# Designing a minibinder for a Burkholderia DUF4087 protein

The target is a DUF4087 domain-containing protein from unclassified Burkholderia.

Target sequence: MKIARTRCAMWVLGAALALTTAAEAAAAPVKRCGWLENPTPANWWLVDKDGSWTLSTMGNEPVPGLDEMPDMSTQGWVVTNAEEHGYGCACLDLEIDPHSREVTRIVAAKPLPLKRCKADKTLPAP

Starting binder: MSRSERDERLEGLYAAAYALYRRIKAALERRLGRPLTPEERRAFDRAFRRFAYRLNRAFLRANDDDDDDDHHQ

Modelled complex:
């Protein structure tokens, strides 16, 4: 007498625990255009339609890429303090942490004529 | 301390830092016998920013517990 055993092959193994501790991938750079502000030494912000973006503050480590910016005053610059501190118009390519809303890197920076920001109705006054 | 008082203190710090910046720059220009070029000014601005950062790390963090590594139990 032959006894047939039905084999159910249940493949239960193979869920490798994906290590969810992978370093958070940097977000793709986003171009942001607005008022580039340097009102005092070591203090830099970009102010666009979405608010203020901190690039550097006195006594803190600056966002990577700040030192590699070209001369941002070549297309018009409004001096608000002695020694050439003030503001201009610019587009910056920024990496931003979507959780903290912090700028993590300046990828590129381009000075713009002041009239570009003056004509942009989405921007606050500088 | 209120937000308004903190903001006023930060303005005082920026004013003091700016006064120091101007004095050092003026001393450099006197030694050179000319104004800084635009490239020299950008280099000076970078150097001044790094100086302020190093002071903040070394001096204002001196009250932190220096065993700040997560290796302590």
């Amino acid at each position: 007498m032959k006894i047939a055993r039905t084999r159910c092959a249940m493949w239960v193994l193979g869920a490798a625990l994906a290590l969810t501790t992978a370093a958070e991938a940097a977000a793709a750079p986003v171009k942001r255009c607005g008022w580039l502000e340097n009102p005092t030494p070591a203090n830099w912000w970009l102010v666009d339609k979405d608010g203020s973006w901190t690039l550097s503050t006195m006594g803190n480590e600056p966002v990577p890429g700040l030192d590699e910016m070209p001369d941002m005053s070549t297309q018009g610059w409004v001096v608000t303090n002695a020694e050439e501190h003030g503001y201009g118009c610019a587009c910056l390519d920024l990496e931003i942490d979507p959780h903290s809303r912090e700028v993590t890197r300046i990828v590129a920076a381009k000075p713009l004529p002041l009239k570009r920001c003056k004509a942009d109705k989405t921007l606050p006054a500088p | 301390m209120s937000r308004s008082e903190r903001d006023e203190r930060l303005e005082g710090l920026y004013a003091a830092a700016y006064a120091l910046y101007r004095r050092i720059k003026a001393a450099l220009e006197r030694r050179l016998g000319r104004p800084l070029t635009p490239e020299e000014r950008r280099a000076f601005d970078r150097a001044f920013r790094r100086f302020a950062y190093r002071l903040n790390r070394a001096f204002l963090r001196a009250n932190d517990d220096d065993d700040d590594d997560d290796h302590h139990q």

Every structure and binding outcome here is a computed prediction, and nothing has been measured.

## Contacts around target P41 and D67

Problem: In the starting binder, our first baseline, Y21 rests against target P41, E83 and H85, K25 forms a salt bridge with target E83, and R46 touches target D67. Would the replacements Y21W, K25L and R46F make the complex more or less stable?

Solution: About equally stable, by prediction, so the baseline stays. The binder sits differently: W21 and L25 have no lasting contacts, while F46 meets target P70 and D71. That new packing may offset the losses.

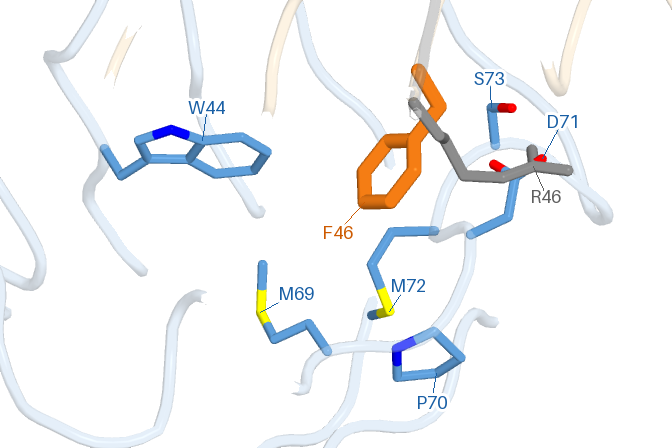
R46F near target P70 and D71, with the old binder overlaid on the new pose, the old side chain gray, the new one orange and target residues blue. Only one of the repeated predictions is pictured each time, with dashes for its possible hydrogen bonds; the description keeps to bonds found in a majority of the models.

Problem: Binder Y18 lies against target P41 and N81 and hydrogen-bonds to the target's A82 backbone. Binder P38 grazes target D71, and R46 touches target D67. Is the Y18A, P38D and R46Q variant predicted to bind more strongly?

Solution: No, it appears to bind far more weakly, and its position is uncertain. Alanine lacks tyrosine's ring and hydroxyl, a plausible cost, though the other replacements may contribute.

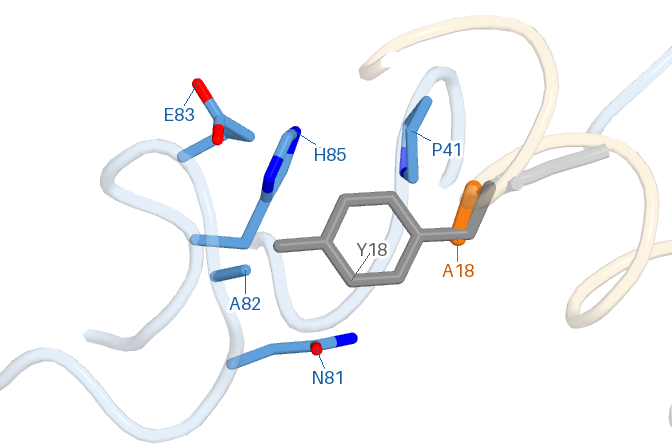
Y18A beside target P41, N81 and A82.

Problem: Binder R49 lies along target A42, P62 and L66 and pairs with target D67. Binder R46 also touches that aspartate, and F48 meets target P41. Is a colleague right to expect poorer binding from R46S, F48M and R49W?

Solution: Yes, predicted binding is much poorer, with no reliable placement. Removing two arginines beside an aspartate probably sacrifices useful charge attraction.

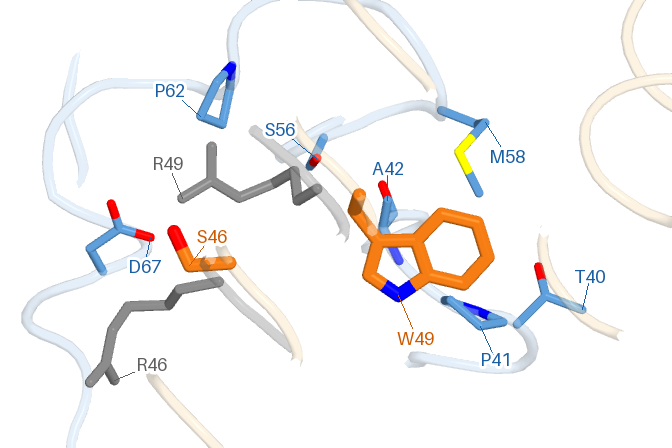
R49W and R46S, overlaid on the baseline pose, near target A42, P62 and D67.

## The target's M58 to E61 loop and acidic side chains

Problem: Binder Y21 contacts target P41, E83 and H85, R22 touches target E83, and Y53 covers target G59, N60 and E61. How does predicted affinity change with Y21N, R22M and Y53K?

Solution: It falls sharply, and no trustworthy arrangement emerges. Asparagine may be too small to replace the ring at 21, since the variant with bulky tryptophan holds its own.

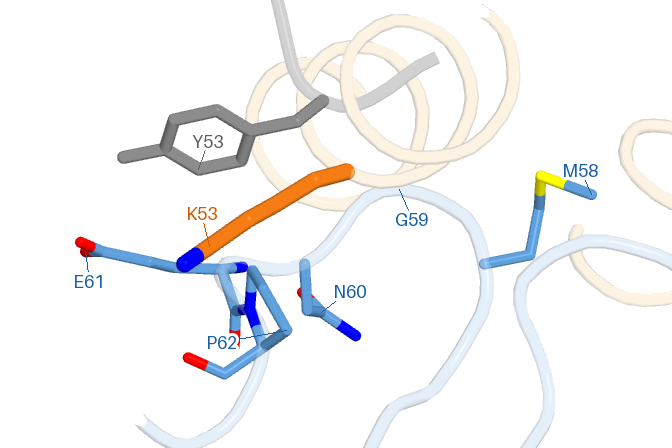
Y53K, overlaid on the baseline pose, beside target G59, N60 and E61.

Problem: Binder Y14 and A17 both lean on target M58, while R49 pairs with target D67. Do Y14I, A17D and R49E undermine what the baseline does well?

Solution: Yes, severely, in a prediction that leaves the docking unresolved. The likely costs are a charge beside greasy methionine and a repulsion in place of a salt bridge.

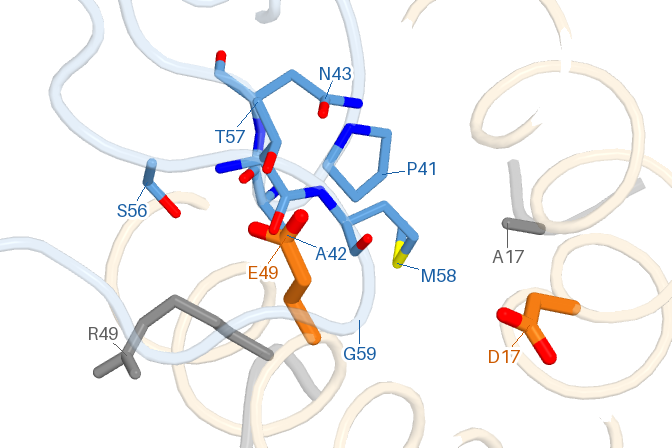
R49E and A17D, overlaid on the baseline pose, near target A42, S56 and M58.

Problem: Binder Y14 touches target M58, Y21 meets target P41, E83 and H85, and R50 pairs with target D67. Which way does binding move with Y14F, Y21N and R50G?

Solution: Steeply downward, as modelled, with no dependable contacts to inspect. Losing the ring at 21 may matter again, and glycine both removes a charge and tends to loosen helices.

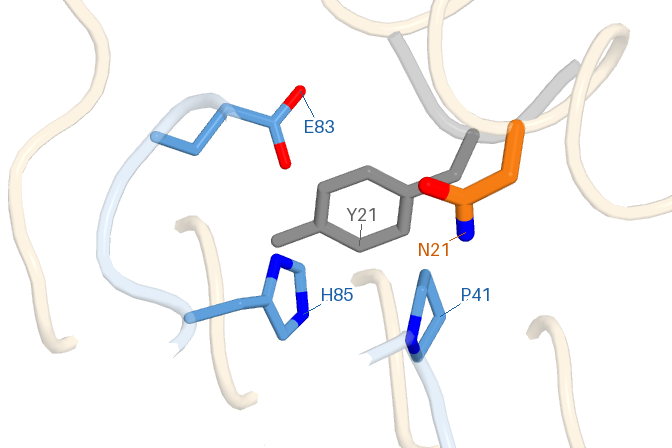
Y21N beside target P41, E83 and H85.

Problem: Binder K25, R42 and R50 form salt bridges with target E83, D71 and D67, respectively. Would K25Q, R42I and R50A leave the complex more or less stable?

Solution: Less stable, by prediction, and the binder's placement is unclear. All three replacements remove positive charge, which probably reduces attraction to these acidic residues.

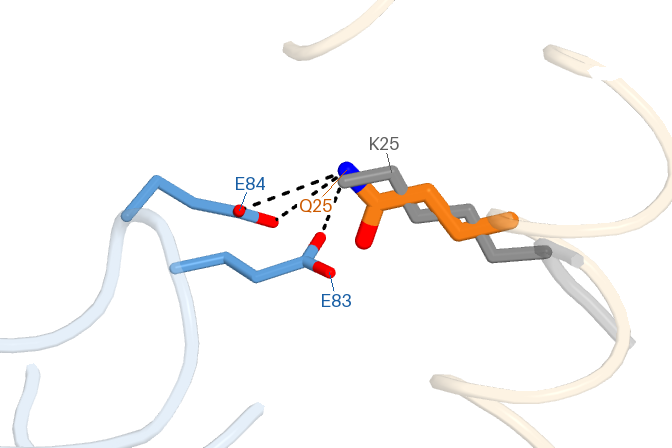
K25Q near target E83 and E84.

Problem: Binder R41 touches target E84, R49 pairs with target D67, and A52 just brushes target M58 and G59. Is the R41Q, R49N and A52L variant predicted to bind more tightly?

Solution: No, it appears weaker. Q41 grazes target E83 and L52 meets target M58. N49 touches target A42 and hydrogen-bonds to the backbone of target G59 and N60, while binder D45 gains a hydrogen bond to target H85. These gains apparently cannot repay the lost salt bridge and the lost contacts of binder A17, Y18 and R42 with target M58, A82 and D71, respectively.

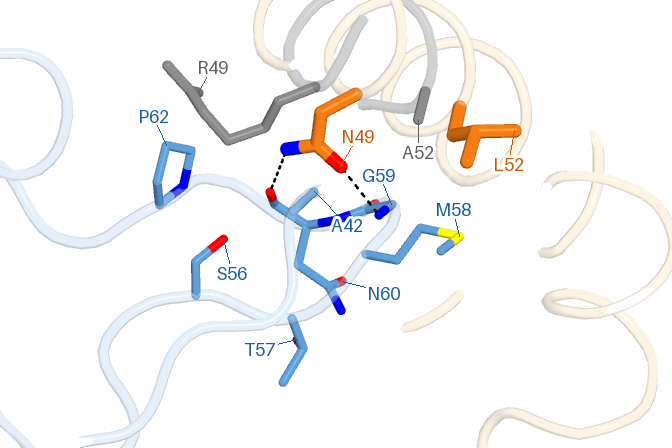
R49N and A52L near target A42, M58, G59 and N60.

Problem: Binder Y14, R41 and R46 rest against target M58, E84 and D67, respectively. A colleague suspects that Y14F, R41Y and R46F weaken binding; does the prediction agree?

Solution: Yes, and by a wide margin, with no convincing pose. R46F also appears in a variant that matches the baseline, so the trouble may lie in its companions or in losing two arginines together.

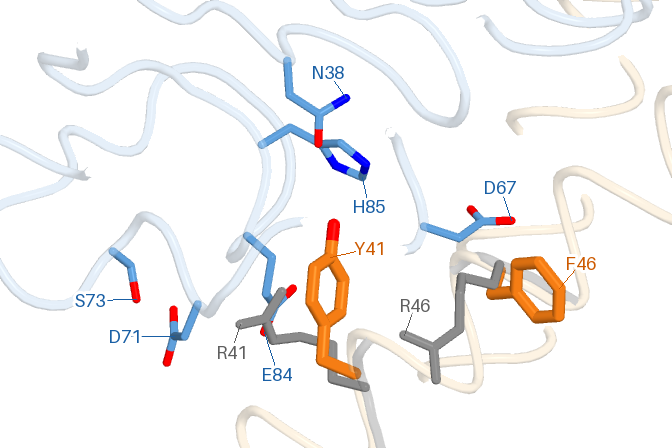
R41Y and R46F near target D67, D71 and E84.

Problem: Binder Y14 contacts target M58, A52 skims target M58 and G59, and Y53 covers target G59 through E61. What happens to predicted affinity with Y14M, A52V and Y53P?

Solution: It falls, and the geometry is uncertain. Proline cannot donate a backbone hydrogen bond, so it may distort the binder's second helix where it meets this loop.

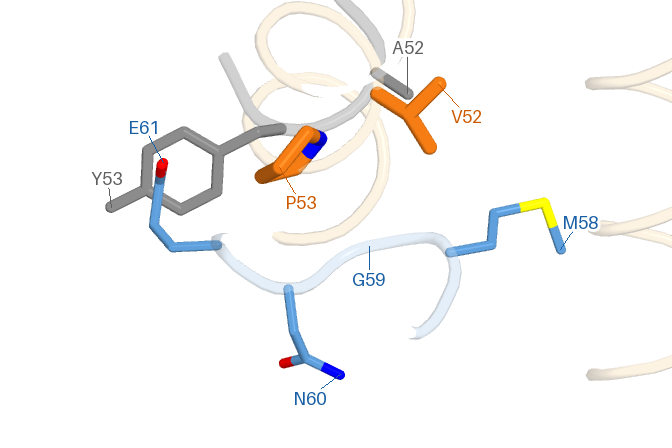
Y53P and A52V beside target M58 through E61.

Problem: Binder Y21 meets target P41, E83 and H85, while A52 and Y53 face the target's M58 to E61 stretch. Do Y21V, A52Y and Y53R undercut the baseline?

Solution: Yes, predicted binding suffers greatly, and no clear binding mode remains. Valine removes the ring at 21, and tyrosine at 52 may crowd the target loop.

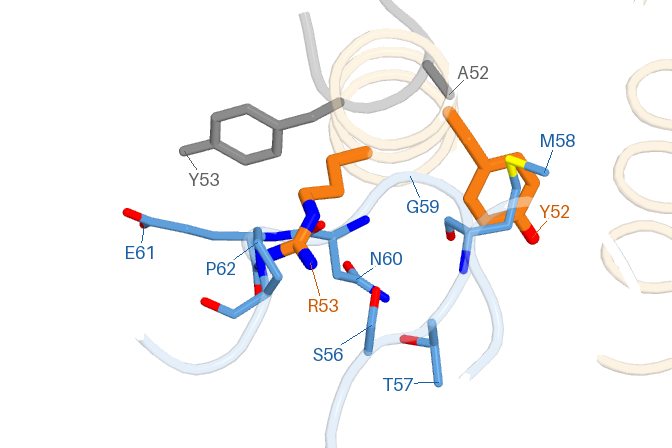
Y53R and A52Y, overlaid on the baseline pose, beside target S56 through P62.

Problem: Binder Y53 covers target G59, N60 and E61, whereas binder R57 and D70 have no lasting target contact. Where do Y53V, R57K and D70P take binding?

Solution: Upward, by prediction, and this variant becomes the baseline. V53 touches the same loop residues, K57 forms a salt bridge with target E61, and P70 makes no steady contact. The smaller valine may give lysine room to reach the glutamate, though neither replacement is tested alone.

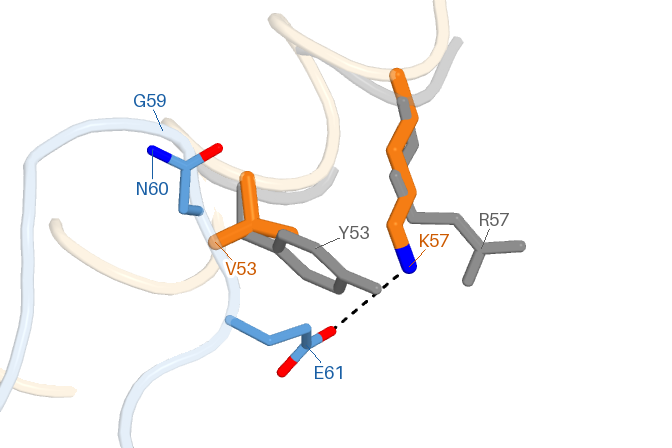
Y53V and R57K beside target G59, N60 and E61.

## The surface around target P41, A42 and P62

Problem: In this baseline, binder K25 has no steady partner, P38 grazes target D71, and R49 touches target A42 and P62 while pairing with target D67. Would K25P, P38S and R49Q stabilize or destabilize the complex?

Solution: They are predicted to destabilize it greatly, leaving the pose in doubt. Glutamine cannot keep the salt bridge, and proline may disrupt the binder's first helix.

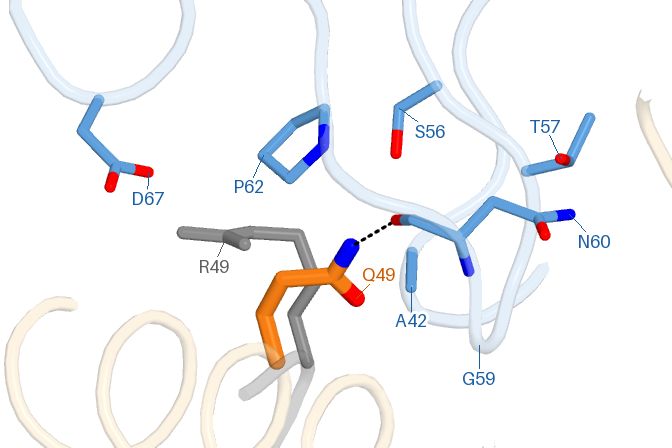
R49Q near target A42, P62 and D67.

Problem: Binder R3 pairs with target E37 and touches target P126, Y14 now meets target T40, N43 and W45, and R49 pairs with target D67. Is the R3G, Y14D and R49E variant predicted to bind more strongly?

Solution: No, it appears to bind more weakly. The binder shifts, and G3 and D14 have no lasting contacts. E49 still touches target A42 and P62 and hydrogen-bonds to target S56, but sits close to negative target D67. Repulsion there probably adds to the other losses.

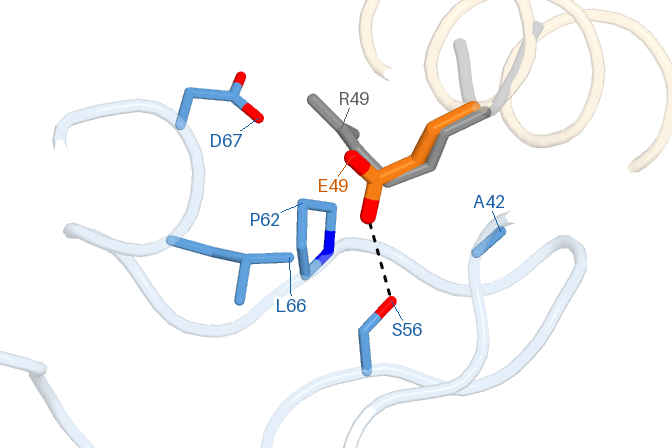
R49E among target A42, S56, P62 and D67.

Problem: Binder L10 has no steady partner, Y18 lies against target P41, N81 and A82, and N56 hydrogen-bonds to the target's G59 backbone. Is a colleague right that L10Y, Y18F and N56D should bind more poorly?

Solution: Yes, the prediction agrees. Y10 finds no partner, F18 keeps its packing and adds target T40 and H85, and D56 touches target G59 without the hydrogen bond. An added negative charge beside the loop bearing target E61, or the missing hydroxyl at 18, may outweigh the broader packing.

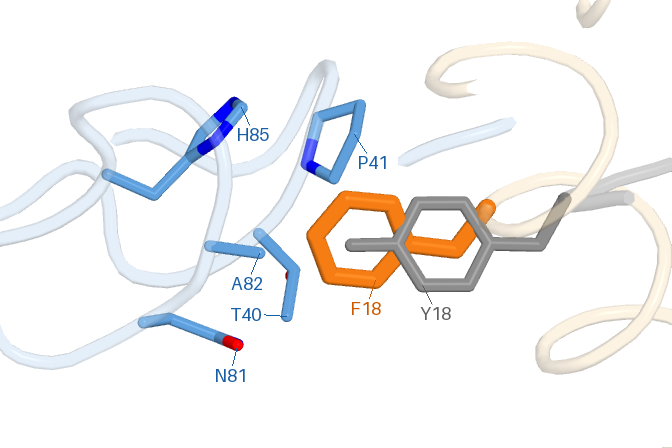
Y18F near target T40, P41, N81, A82 and H85, with the old binder overlaid on the new pose.

## The target loops bearing G59 and E83

Problem: Binder N56 touches target G59 and hydrogen-bonds to its backbone, while K25 and the binder's own D67 lack steady contacts. How does predicted affinity respond to K25D, N56K and D67P?

Solution: It rises greatly, making this variant the baseline. K56 stays against target G59 and hydrogen-bonds to target N60, while P67 has no lasting contact. Binder Y14 gains target G59, Y18 trades packing against target N81 for T40, and R41 meets target E83 but loses a salt bridge to target E84. Lysine's reach and charge may suit the loop. D25, however, touches like-charged target E83, so the contacts explain the gain only partly.

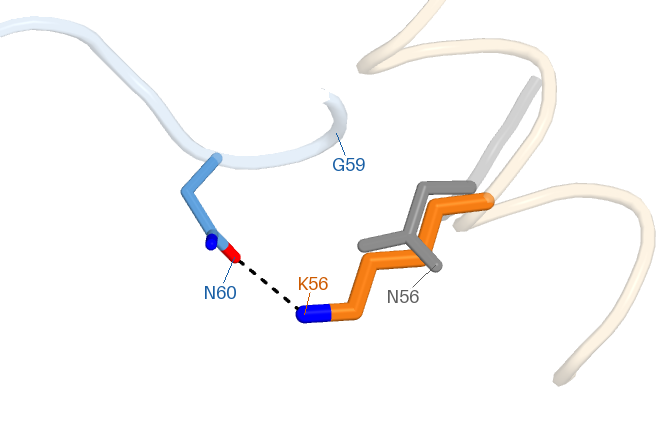
N56K beside target G59 and N60.

Problem: Binder Y14 rests on target M58 and G59, R22 skims target N81 and E83, and P38 grazes target D71. Do Y14M, R22E and P38A undermine the baseline's strengths?

Solution: No, they are predicted to build on them, and all three are kept. M14 holds target M58, and A38 still grazes target D71. Binder Y18 now touches target M58 and hydrogen-bonds to target N43 and the P41 backbone, giving up target T40 and N81. Binder F48 loses target A42. The rearrangement around Y18 may help, whereas E22 near like-charged target E83 offers no obvious benefit. Y14M also occurs in a losing variant, so it cannot take sole credit.

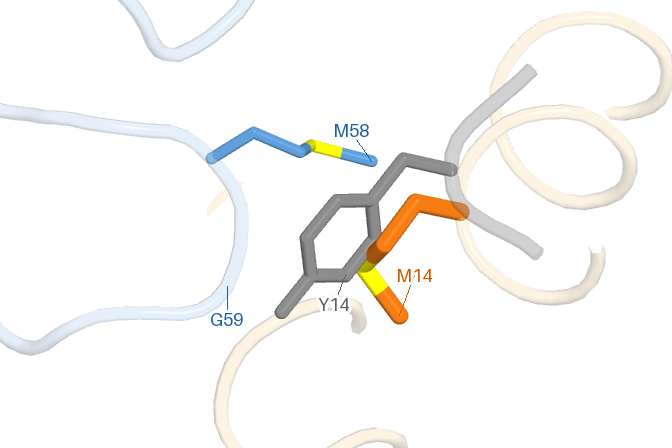
Y14M beside target M58 and G59.

## The whole interface

This last variant is the best overall, with far better predicted binding than the start. It carries Y14M, R22E, K25D, P38A, Y53V, N56K, R57K, D67P and D70P.

Final binder: MSRSERDERLEGLMAAAYALYERIDAALERRLGRPLTAEERRAFDRAFRRFAVRLKKAFLRANDDDPDDPHHQ

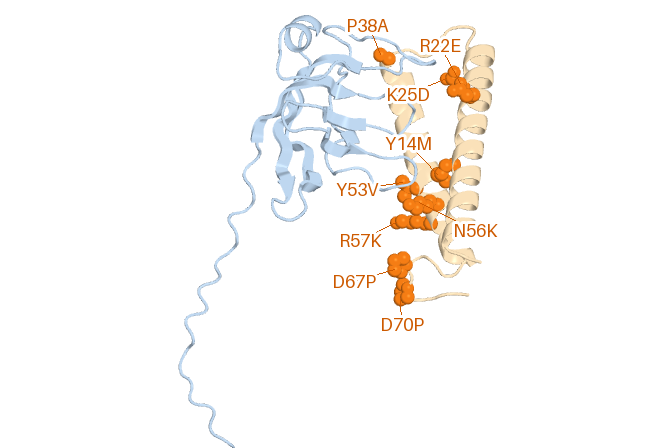
The final complex, with the target pale blue, the binder pale orange and side chains that differ from the start as orange spheres.

Because replacements always come in groups, each position's preference is an inference. Around target P41, the predictions favor aromatic side chains at binder positions 18, 21 and 48, with tyrosine at 18 also supplying hydrogen bonds. Against target M58, they favor nonpolar contact from binder M14 and a small residue at 52.

Along the binder's second helix, they favor well-placed positive charges: R49 and R50 pairing with target D67, K56 reaching target N60, and K57 pairing with target E61, beside a compact V53. Binder arginines 41, 42 and 46 add supporting contacts. Positive charge is not needed everywhere, since the best design tolerates acidic residues at 22 and 25.

The predictions argue most consistently against replacing binder R49, as every variant that does so loses ground. They also disfavor small residues at 18 or 21, aspartate at 56, and proline or glycine at the helical positions 25, 50 and 53.